# Fitting an antibody Fv to a spider DUF7041 protein

The target, a DUF7041 domain-containing protein from Araneoidea, or possibly one domain of it: MSEVGAVQIPVYNRSDPALWFIMCESTFKLAAPKPITESVTKFNYVVSHLPPEVASLVRDILMNPDATDPQNLCI

The starting antibody Fv: VH: EVQLVQSGAEVKKPGESLKISCKGSGYDEFNALIGWVRQMPGKGLEWMGIIIPVFGATRYSPSFQGQVTISADKSITTAYLQWSSLKASDTAMYYCARFGLPIGFDYWGQGTLVTVSS VL: DIVMTQTPLSSPVTLGQPASISCRSSQSLLYSDGVNALSWLQQRPGQPPRLLIYDASTRFSGVPDRFSGSGAGTDFTLKISRVEAEDVGVYYCMQDLQFPFTFGGGTKVEIK

Here is the predicted structure of the unmutated complex.
């Protein structure tokens, strides 16, 4: 029942975004009890740690998409 | 290294359909969106829309909504821009660009020239 | 829609001299954390645009330090401290605060 990966995403670094994403990927790989590998899960973690205005752009698309697509992977 | 490689130039007639592609490499899909930008001959840049490839969710500029379709195939890291019926006024250079969260349009494709003439 | 207005339309400069480009937005581009959602792009003749500056003043990776951005709110400036031949092209400002994303009309930098 404790299969949830514990994640401590580093504080976003506006001066070195590439390093921040490298650190996020390392965090996903080292997550306990098992690595976080799902692209959707990774995306959601990333967005939740971005500046509110940036997260709001993403939220706006997801809540009010101009095209109707499933929330799953496209084939 | 991040790269966006677009499909080659197209010469089309009015009323024909077209789908152009933008293949990305050197980044993971979880940290980027893909946008499309039009540049008419001798003119500036116009944002057409953006897609979140992970979800397939799109947002269009009001000027382009209903005029084009933006789609993606995340399995091959490719975004698409398509017209069901081209017009002569669609003659332009079309760029795809990666929207790196939260930097902005940080990497651009080489462009696809679309020429529509009878 | 946020309207982006660039001046001048054309900036002929002598090699080695500075160039300065102005961008004005119809609304504040300021985030709640004090950062501005303003980018500067360069488009050399026959090439795609490339990112120079993001967050109004942060140089993108690989961009020479002769390029600098400043300003806040509605008034922004791109400066080239010493123009080189490779700097010829059109420069665009862009806002990514809200949809639709919008560009300035462009400023052509050319050698006189």
């Amino acid at each position: 029942m404790s299969e949830v990966g514990a994640v401590q995403i580093p504080v976003y670094n506006r001066s070195d975004p590439a390093l921040w994403f490298i650190m996020c990927e390392s965090t996903f790989k080292l997550a306990a009890p098992k690595p976080i590998t799902e692209s959707v899960t990774k995306f959601n973690y990333v967005v939740s740690h971005l500046p509110p205005e940036v997260a709001s752009l993403v939220r706006d698309i997801l809540m009010n998409p101009d095209a109707t697509d499933p929330q799953n992977l496209c084939i | 290294e991040v790269q966006l490689v677009q499909s080659g130039a197209e010469v089309k007639k009015p009323g024909e359909s077209l789908k152009i592609s933008c293949k990305g490499s050197g980044y993971d899909e979880f940290n980027a969106l893909i946008g499309w930008v039009r540049q008419m001959p001798g003119k500036g840049l116009e944002w057409m829309g953006i897609i979140i490839p992970v979800f397939g969710a799109t947002r269009y500029s009001p000027s382009f909504q209903g005029q084009v379709t933006i789609s993606a195939d995340k399995s091959i890291t490719t975004a698409y821009l398509q017209w069901s019926s081209l017009k002569a006024s669609d003659t332009a250079m079309y760029y795809c660009a990666r929207f790196g969260l939260p930097i902005g349009f940080d990497y651009w494709g080489q462009g696809t020239l679309v020429t529509v003439s009878s | 829609d946020i309207v982006m207005t660039q001046t001048p339309l054309s900036s002929p400069v002598t090699l080695g001299q500075p160039a300065s480009i102005s961008c004005r937005s119809s609304q504040s581009l300021l985030y709640s954390d004090g950062v501005n959602a303003l980018s500067w792009l360069q488009q050399r003749p026959g090439q795609p645009p490339r990112l120079l500056i993001y967050d109004a003043s942060t140089r993108f990776s690989g961009v020479p330090d002769r390029f600098s951005g400043s300003g806040a709110g509605t008034d922004f400036t791109l400066k080239i401290s010493r123009v080189e031949a490779e700097d010829v092209g059109v420069y665009y400002c862009m806002q990514d605060l809200q949809f639709p994303f919008t560009f300035g009309g462009g400023t052509k930098v050319e050698i006189k």

The site is largely helical. A nonpolar surface includes Phe21, Phe43, Leu50, Leu57 and Ile61, with loop residues Tyr12 and Arg14 and the acidic Glu25, Glu53 and Asp60 nearby. Target residues carry no prefix, while H: and L: mark the binder's heavy and light chains, each numbered sequentially.

All structures and binding effects here are computed with a model, not measured. Each round edits the incumbent, the best design so far, and only a variant that replaces it passes its edits on.

## CDR-H3 and the light-chain loops

What does H:Pro102→Thr + L:Phe101→Leu do in the two CDR3 loops? Predicted affinity hardly moves. H:Thr102 keeps the proline's contact with Tyr12 but trades Leu50 and Val54 for Phe21, while the smaller L:Leu101 lets go of Leu57. New hydrogen bonds elsewhere may offset the losses.

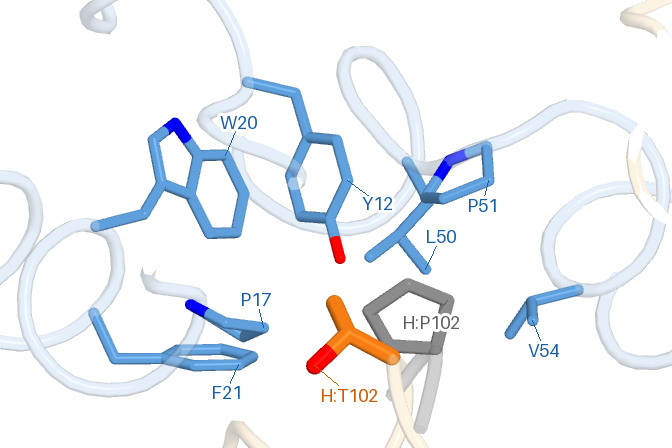
H:Pro102→Thr near Tyr12, Phe21 and Leu50, with the old side chain gray, the new one orange and target residues blue. Dashes in these pictures mark polar contacts in a single prediction; the discussion ignores those that don't recur across predictions.

How does H:Leu101→Trp + L:Asp55→Gln fare in CDR-H3 and CDR-L2? Computed binding goes down. In the incumbent, H:Leu101 rests against Phe43 and Leu50, and L:Asp55 forms a salt bridge with Arg14. The variant cannot be placed reliably, so crowding by tryptophan and loss of the charge pair are only plausible explanations.

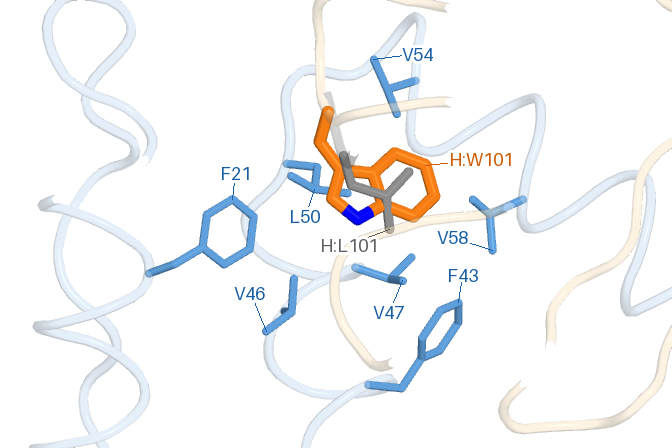
H:Leu101→Trp among Phe43, Val46 and Leu50.

What follows from H:Ile50→Phe + L:Tyr31→Phe, in CDR-H2 and CDR-L1? The variant is far less likely to bind, by the model. Beforehand, H:Ile50 grazes Ile61 and L:Tyr31 lies against Glu53. One edit adds bulk and the other removes a hydroxyl, but without a trustworthy structure the cause stays open.

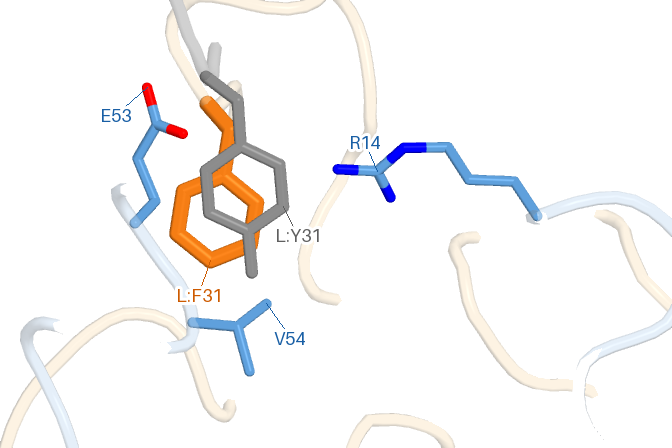
L:Tyr31→Phe beside Arg14, Glu53 and Val54.

## CDR-H1, CDR-H2 and the surrounding loops

Does H:Asn31→Leu + H:Thr58→Asn matter? The score is about level. H:Leu31, in CDR-H1, meets Phe21 as asparagine does, and H:Asn58, in CDR-H2, only skims Ile61, Asn64 and Asp66. Neither position takes on much of a new role.

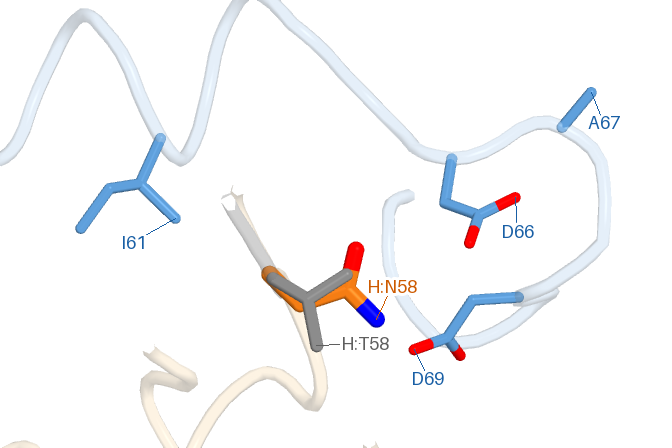
H:Thr58→Asn near Ile61, Asp66 and Ala67.

What about H:Asn31→Phe + H:Phe55→Leu, in the same loops? Computed binding stays much the same. The new ring at H:31 reaches Val46 as well as Phe21, while H:Leu55 keeps Val40 and Phe43 but loses Leu62. Nonpolar contact gained in one loop may balance that lost in the other.

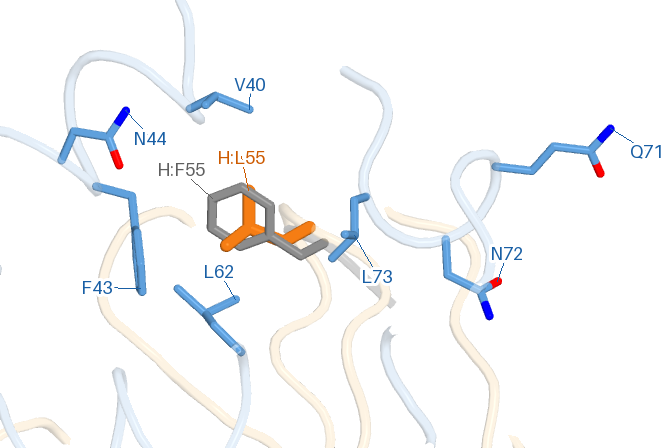
H:Phe55→Leu beside Val40, Phe43 and Leu62.

Where does H:Phe55→Ile + L:Phe99→Lys lead? Predicted affinity decreases. The incumbent's H:Phe55 covers Val40, Phe43 and Leu62, and L:Phe99, in CDR-L3, covers Leu57 and Ile61. Burying a charge against that latter pair could be costly, though the variant has no dependable pose and the isoleucine may contribute.

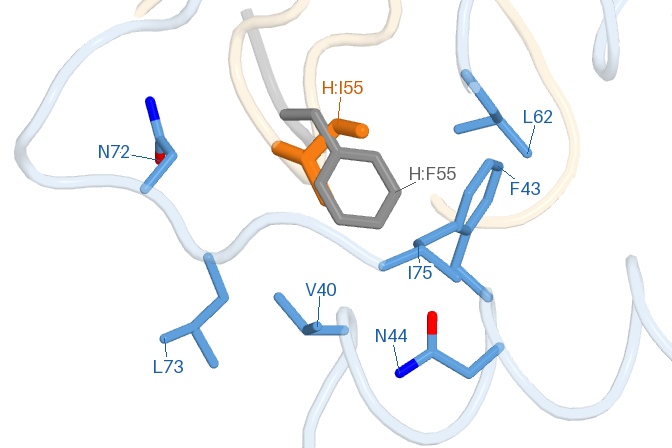
H:Phe55→Ile near Val40, Phe43 and Leu62.

What is the effect of H:Arg59→Gln + L:Asp33→Glu, in CDR-H2 and CDR-L1? Computed binding goes down sharply. Both original residues form salt bridges, H:Arg59 with Asp60 and L:Asp33 with Arg14, and the arginine also leans on Ile61. Glutamate preserves its position's charge whereas glutamine does not, which casts suspicion on the heavy-chain edit. The modelled complex is too uncertain to check this.

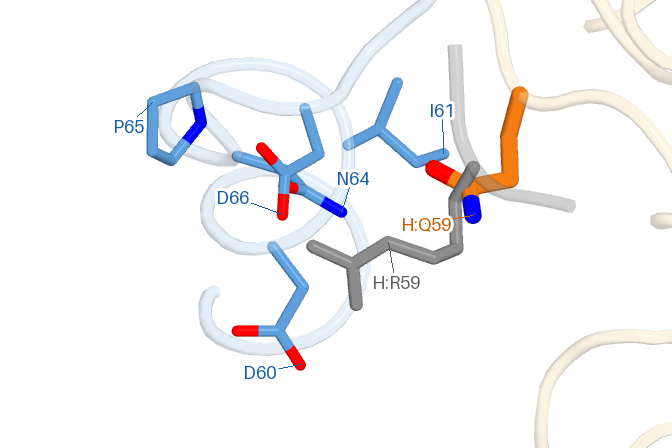
H:Arg59→Gln beside Asp60, Ile61 and Asn64.

How does H:Glu29→Asn + H:Thr58→Ile compare? It is about as likely to bind, by the model. In CDR-H1, the shorter H:Asn29 loses a hydrogen bond to Ser39. H:Ile58 settles against Ala67 and makes backbone hydrogen bonds with Asp66 and Ala67, while H:Asp28 pairs with Lys42. The rearrangement brings no net gain.

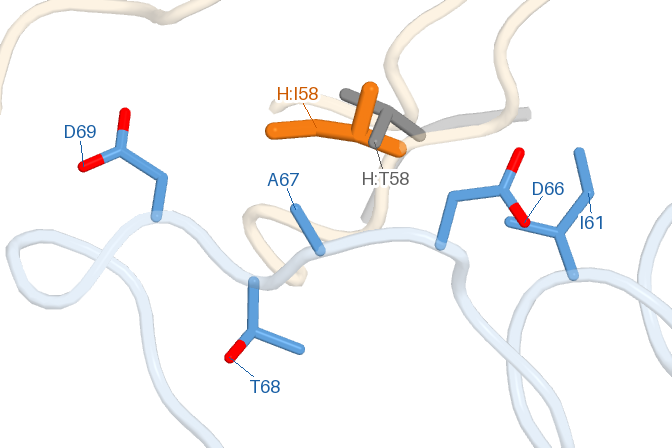
H:Thr58→Ile alongside Asp66, Ala67 and Asp69.

What happens with H:Ile103→Arg + L:Tyr31→His, in CDR-H3 and CDR-L1? The variant is inferior by the score. The residues being replaced touch Pro17 and Glu53, respectively. Charged arginine may suit a proline ring less well than isoleucine does, but the model settles on no clear arrangement, and histidine's share is unknown.

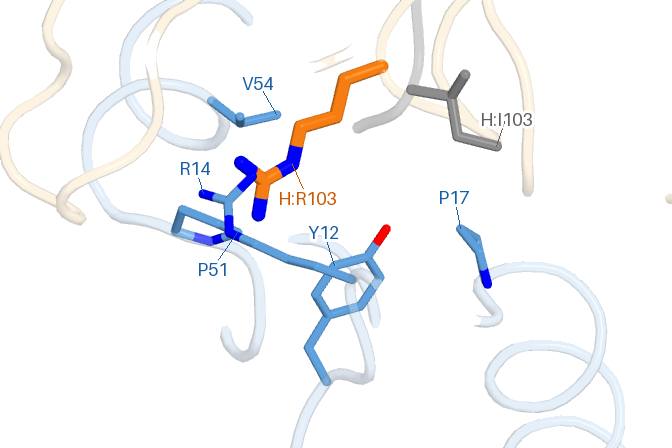
H:Ile103→Arg near Tyr12, Arg14 and Pro17, with the variant laid onto the earlier design's pose.

What does H:Phe30→Trp + H:Phe55→Lys bring to CDR-H1 and CDR-H2? Predicted affinity increases, and this variant becomes the incumbent. The larger H:Trp30 retains Phe28, Lys42 and Val46, and exchanges Phe43 for Phe21 and Ser39. H:Lys55 gives up Val40 but still lies along Phe43 and Leu62, adding a hydrogen bond to Asn44. Lysine's hydrocarbon stem and polar tip appear to suit this boundary, although either edit could supply the gain.

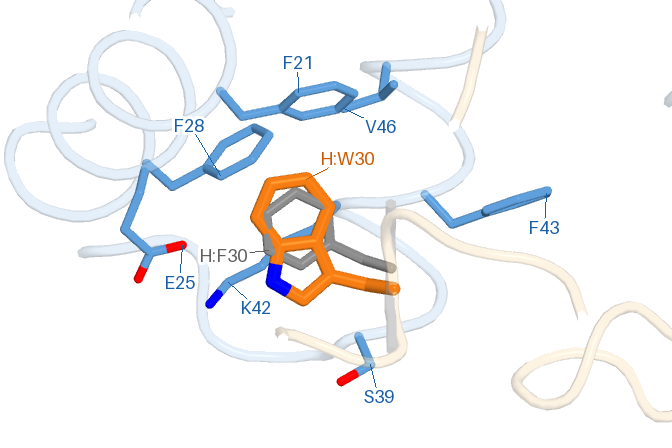
H:Phe30→Trp among Phe21, Phe28, Lys42 and Val46.

## Around Arg14 and Glu53

How does L:Tyr31→Thr + L:Asp96→Asn play out? The variant is superior by the score and takes over as incumbent. The compact L:Thr31 keeps Glu53 but drops the tyrosine's current contact with Arg14, and L:Asp33 loses its salt bridge. In CDR-L3, L:96 merely brushes Leu57 before and after. H:Pro102 gains Pro51, yet the contacts do not readily explain the improvement.

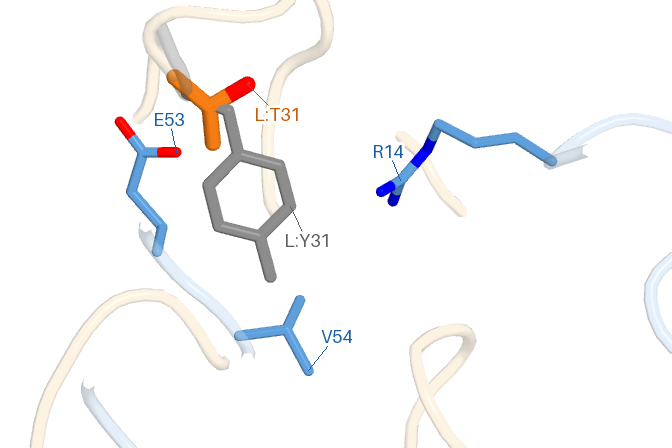
L:Tyr31→Thr beside Arg14 and Glu53.

What comes of H:Leu101→Ile + L:Tyr54→Phe? Computed binding goes down. H:Ile101 still meets Leu50 but lacks the leucine's backbone hydrogen bond to Tyr12. In the framework, L:Phe54 has no hydroxyl to bond with the backbone of Arg14. Each conservative edit thus removes a polar link, and either loss might matter.

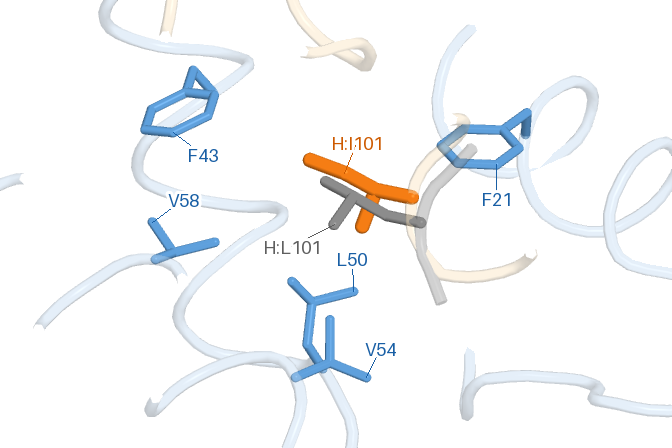
H:Leu101→Ile among Phe43, Leu50 and Val54.

Does H:Phe99→Asn + L:Leu97→Arg, in the CDR3 loops, shift the balance? Predicted affinity is essentially unchanged. L:Arg97 keeps the leucine's contact with Glu53 and adds a salt bridge, while H:Asn99 loses a marginal touch on Leu57. The new charge pair may do little more than repay the cost of shedding water.

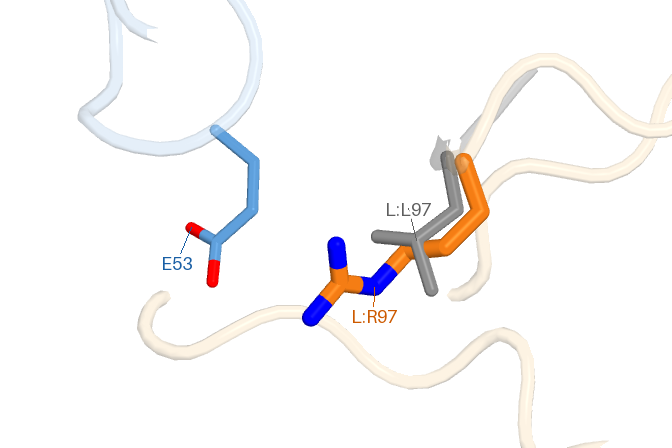
L:Leu97→Arg next to Glu53.

What results from H:Pro102→Leu + L:Asp33→Glu? The variant is more likely to bind, by the model, and is the new incumbent. H:Leu102 keeps Tyr12 and Pro51, leaves Val54, and adds the nonpolar Pro17, Trp20 and Leu50. Where L:Asp33 scarcely reaches the target, the longer glutamate lies against Pro51, hydrogen-bonds to Tyr12 and forms a salt bridge with Arg14, despite the like-charged Glu53 nearby. Both edits plausibly help, and the result suggests that glutamate alone does not explain its earlier poor showing with H:Gln59.

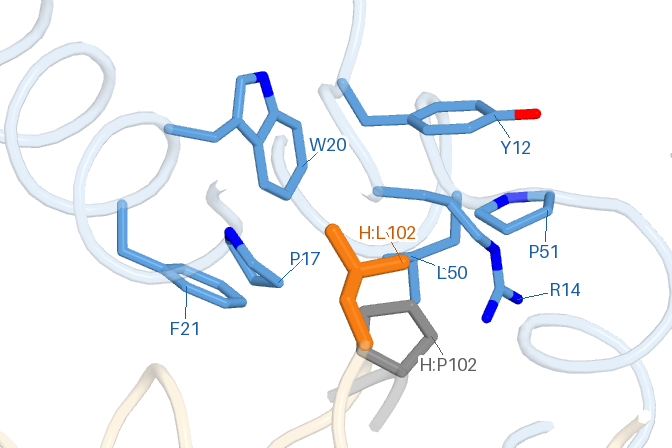
H:Pro102→Leu among Tyr12, Pro17, Trp20 and Leu50.

What does L:Thr31→Arg + L:Glu33→Asp do within CDR-L1? Predicted affinity decreases steeply. L:Arg31 touches Pro51 and Glu53, but the shortened acid loses its bonds to Tyr12 and Arg14. L:Tyr54 and L:Asp55 lose their bonds to Arg14 too. Disruption of this network probably matters, whether through aspartate's short reach or the added positive charge near Arg14.

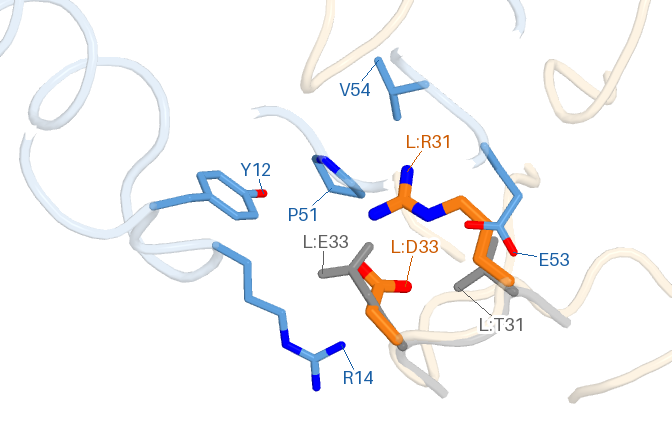
L:Thr31→Arg + L:Glu33→Asp near Tyr12, Arg14, Pro51 and Glu53.

## The flanks of the site

How does H:Val54→Gly + L:Asp55→Asn fare in the two CDR2 loops? It is inferior by the score. Glycine gives up the valine's packing against Ser39, Val40 and Phe43, and neutral L:Asn55 cannot keep the salt bridge to Arg14. Both rounds that neutralize L:Asp55 lose ground, which suggests a role for its charge without isolating it.

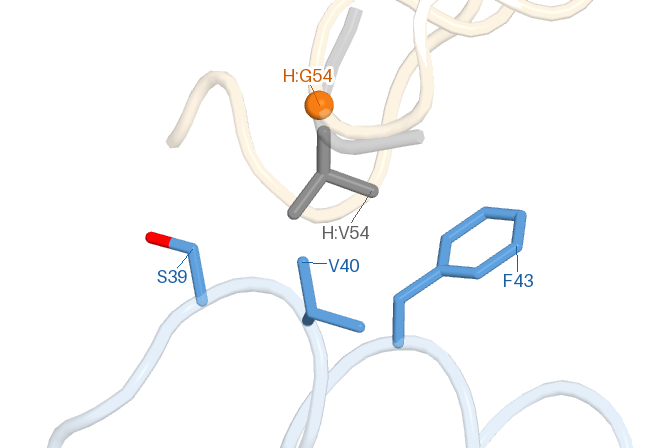
H:Val54→Gly beside Ser39, Val40 and Phe43.

What about H:Ile52→Met + H:Thr58→Tyr, both in CDR-H2? The variant is less likely to bind, by the model. H:Met52 keeps Phe43, Ile61 and Leu62 and adds Val58. H:Tyr58 swaps the threonine's hydrogen bonds with Asp69 and Asn72 for others with Asn64 and Asp66. These contacts offer no clear reason for the decline.

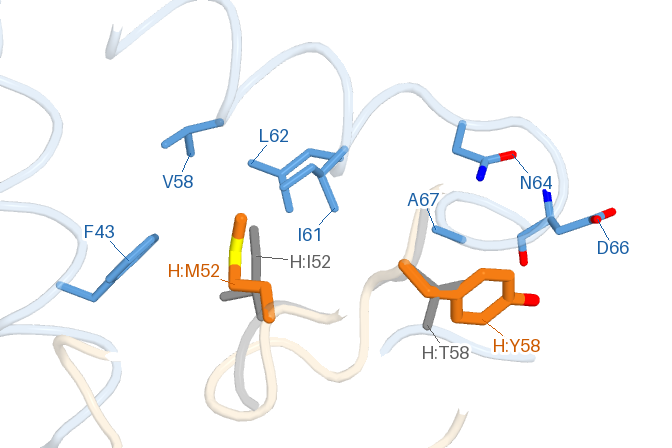
H:Ile52→Met + H:Thr58→Tyr near Phe43, Val58, Asn64 and Asp66.

Where does H:Asp28→Leu + L:Tyr54→Asn leave the design? Computed binding holds roughly steady, so the incumbent stays. In CDR-H1, H:Leu28 replaces a like-charge encounter with Glu25 by packing against it and Phe21. L:Asn54 loses both Pro17 and the hydrogen bond to the Arg14 backbone. A gain and a loss may cancel, or both may be small.

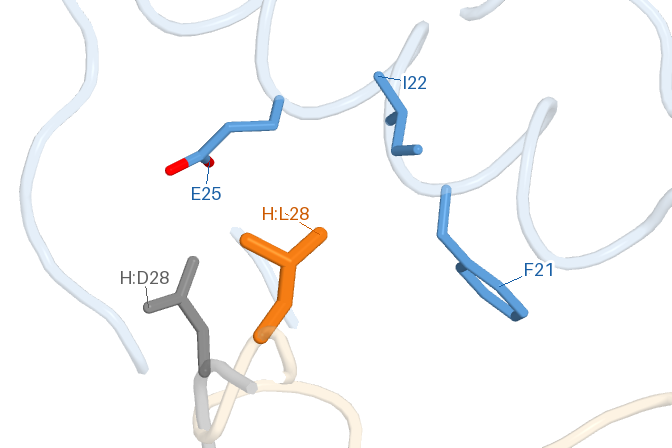
H:Asp28→Leu beside Phe21, Ile22 and Glu25.

## The whole interface

The best design overall carries H:Phe30→Trp + H:Phe55→Lys + H:Pro102→Leu + L:Tyr31→Thr + L:Asp33→Glu + L:Asp96→Asn. Its interface is modelled with confidence, and its predicted affinity is far above that of the start.

Its sequence: VH: EVQLVQSGAEVKKPGESLKISCKGSGYDEWNALIGWVRQMPGKGLEWMGIIIPVKGATRYSPSFQGQVTISADKSITTAYLQWSSLKASDTAMYYCARFGLLIGFDYWGQGTLVTVSS VL: DIVMTQTPLSSPVTLGQPASISCRSSQSLLTSEGVNALSWLQQRPGQPPRLLIYDASTRFSGVPDRFSGSGAGTDFTLKISRVEAEDVGVYYCMQNLQFPFTFGGGTKVEIK

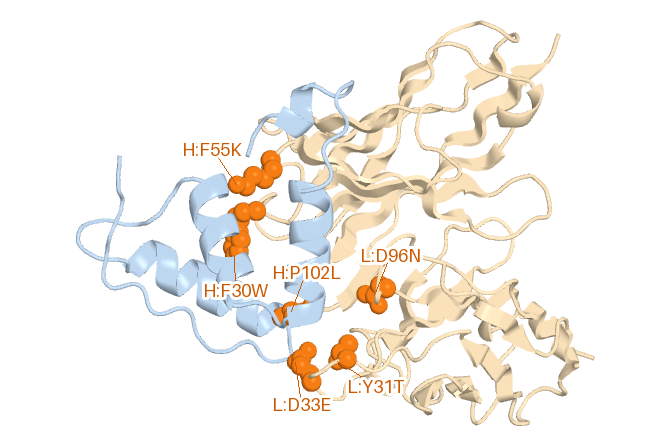
The final complex, with the target pale blue, the binder pale orange and side chains that differ from the start as orange spheres.

Because the edits come in pairs, preferences at single positions remain inferences. The predictions favor broad nonpolar coverage from the heavy chain: a large aromatic at H:30 against Phe21 and Phe28, branched aliphatic residues at H:52 and H:54 on Phe43, and leucines at H:101 and H:102 around Leu50. At H:55, a long side chain with a polar tip can serve both Phe43 and Asn44.

From the light chain, they favor acids around Arg14, with glutamate's reach at L:33 and aspartate at L:55, alongside a small polar residue at L:31. Phenylalanine at L:99 and arginine at H:59 appear worth keeping against Ile61.

They disfavor variants that neutralize L:55, shorten L:Glu33, strip the side chain from H:54, put bulky rings at H:50 or H:101, or place positive charge at L:31, L:99 or H:103. An added salt bridge or a longer list of contacts does not by itself ensure higher predicted affinity.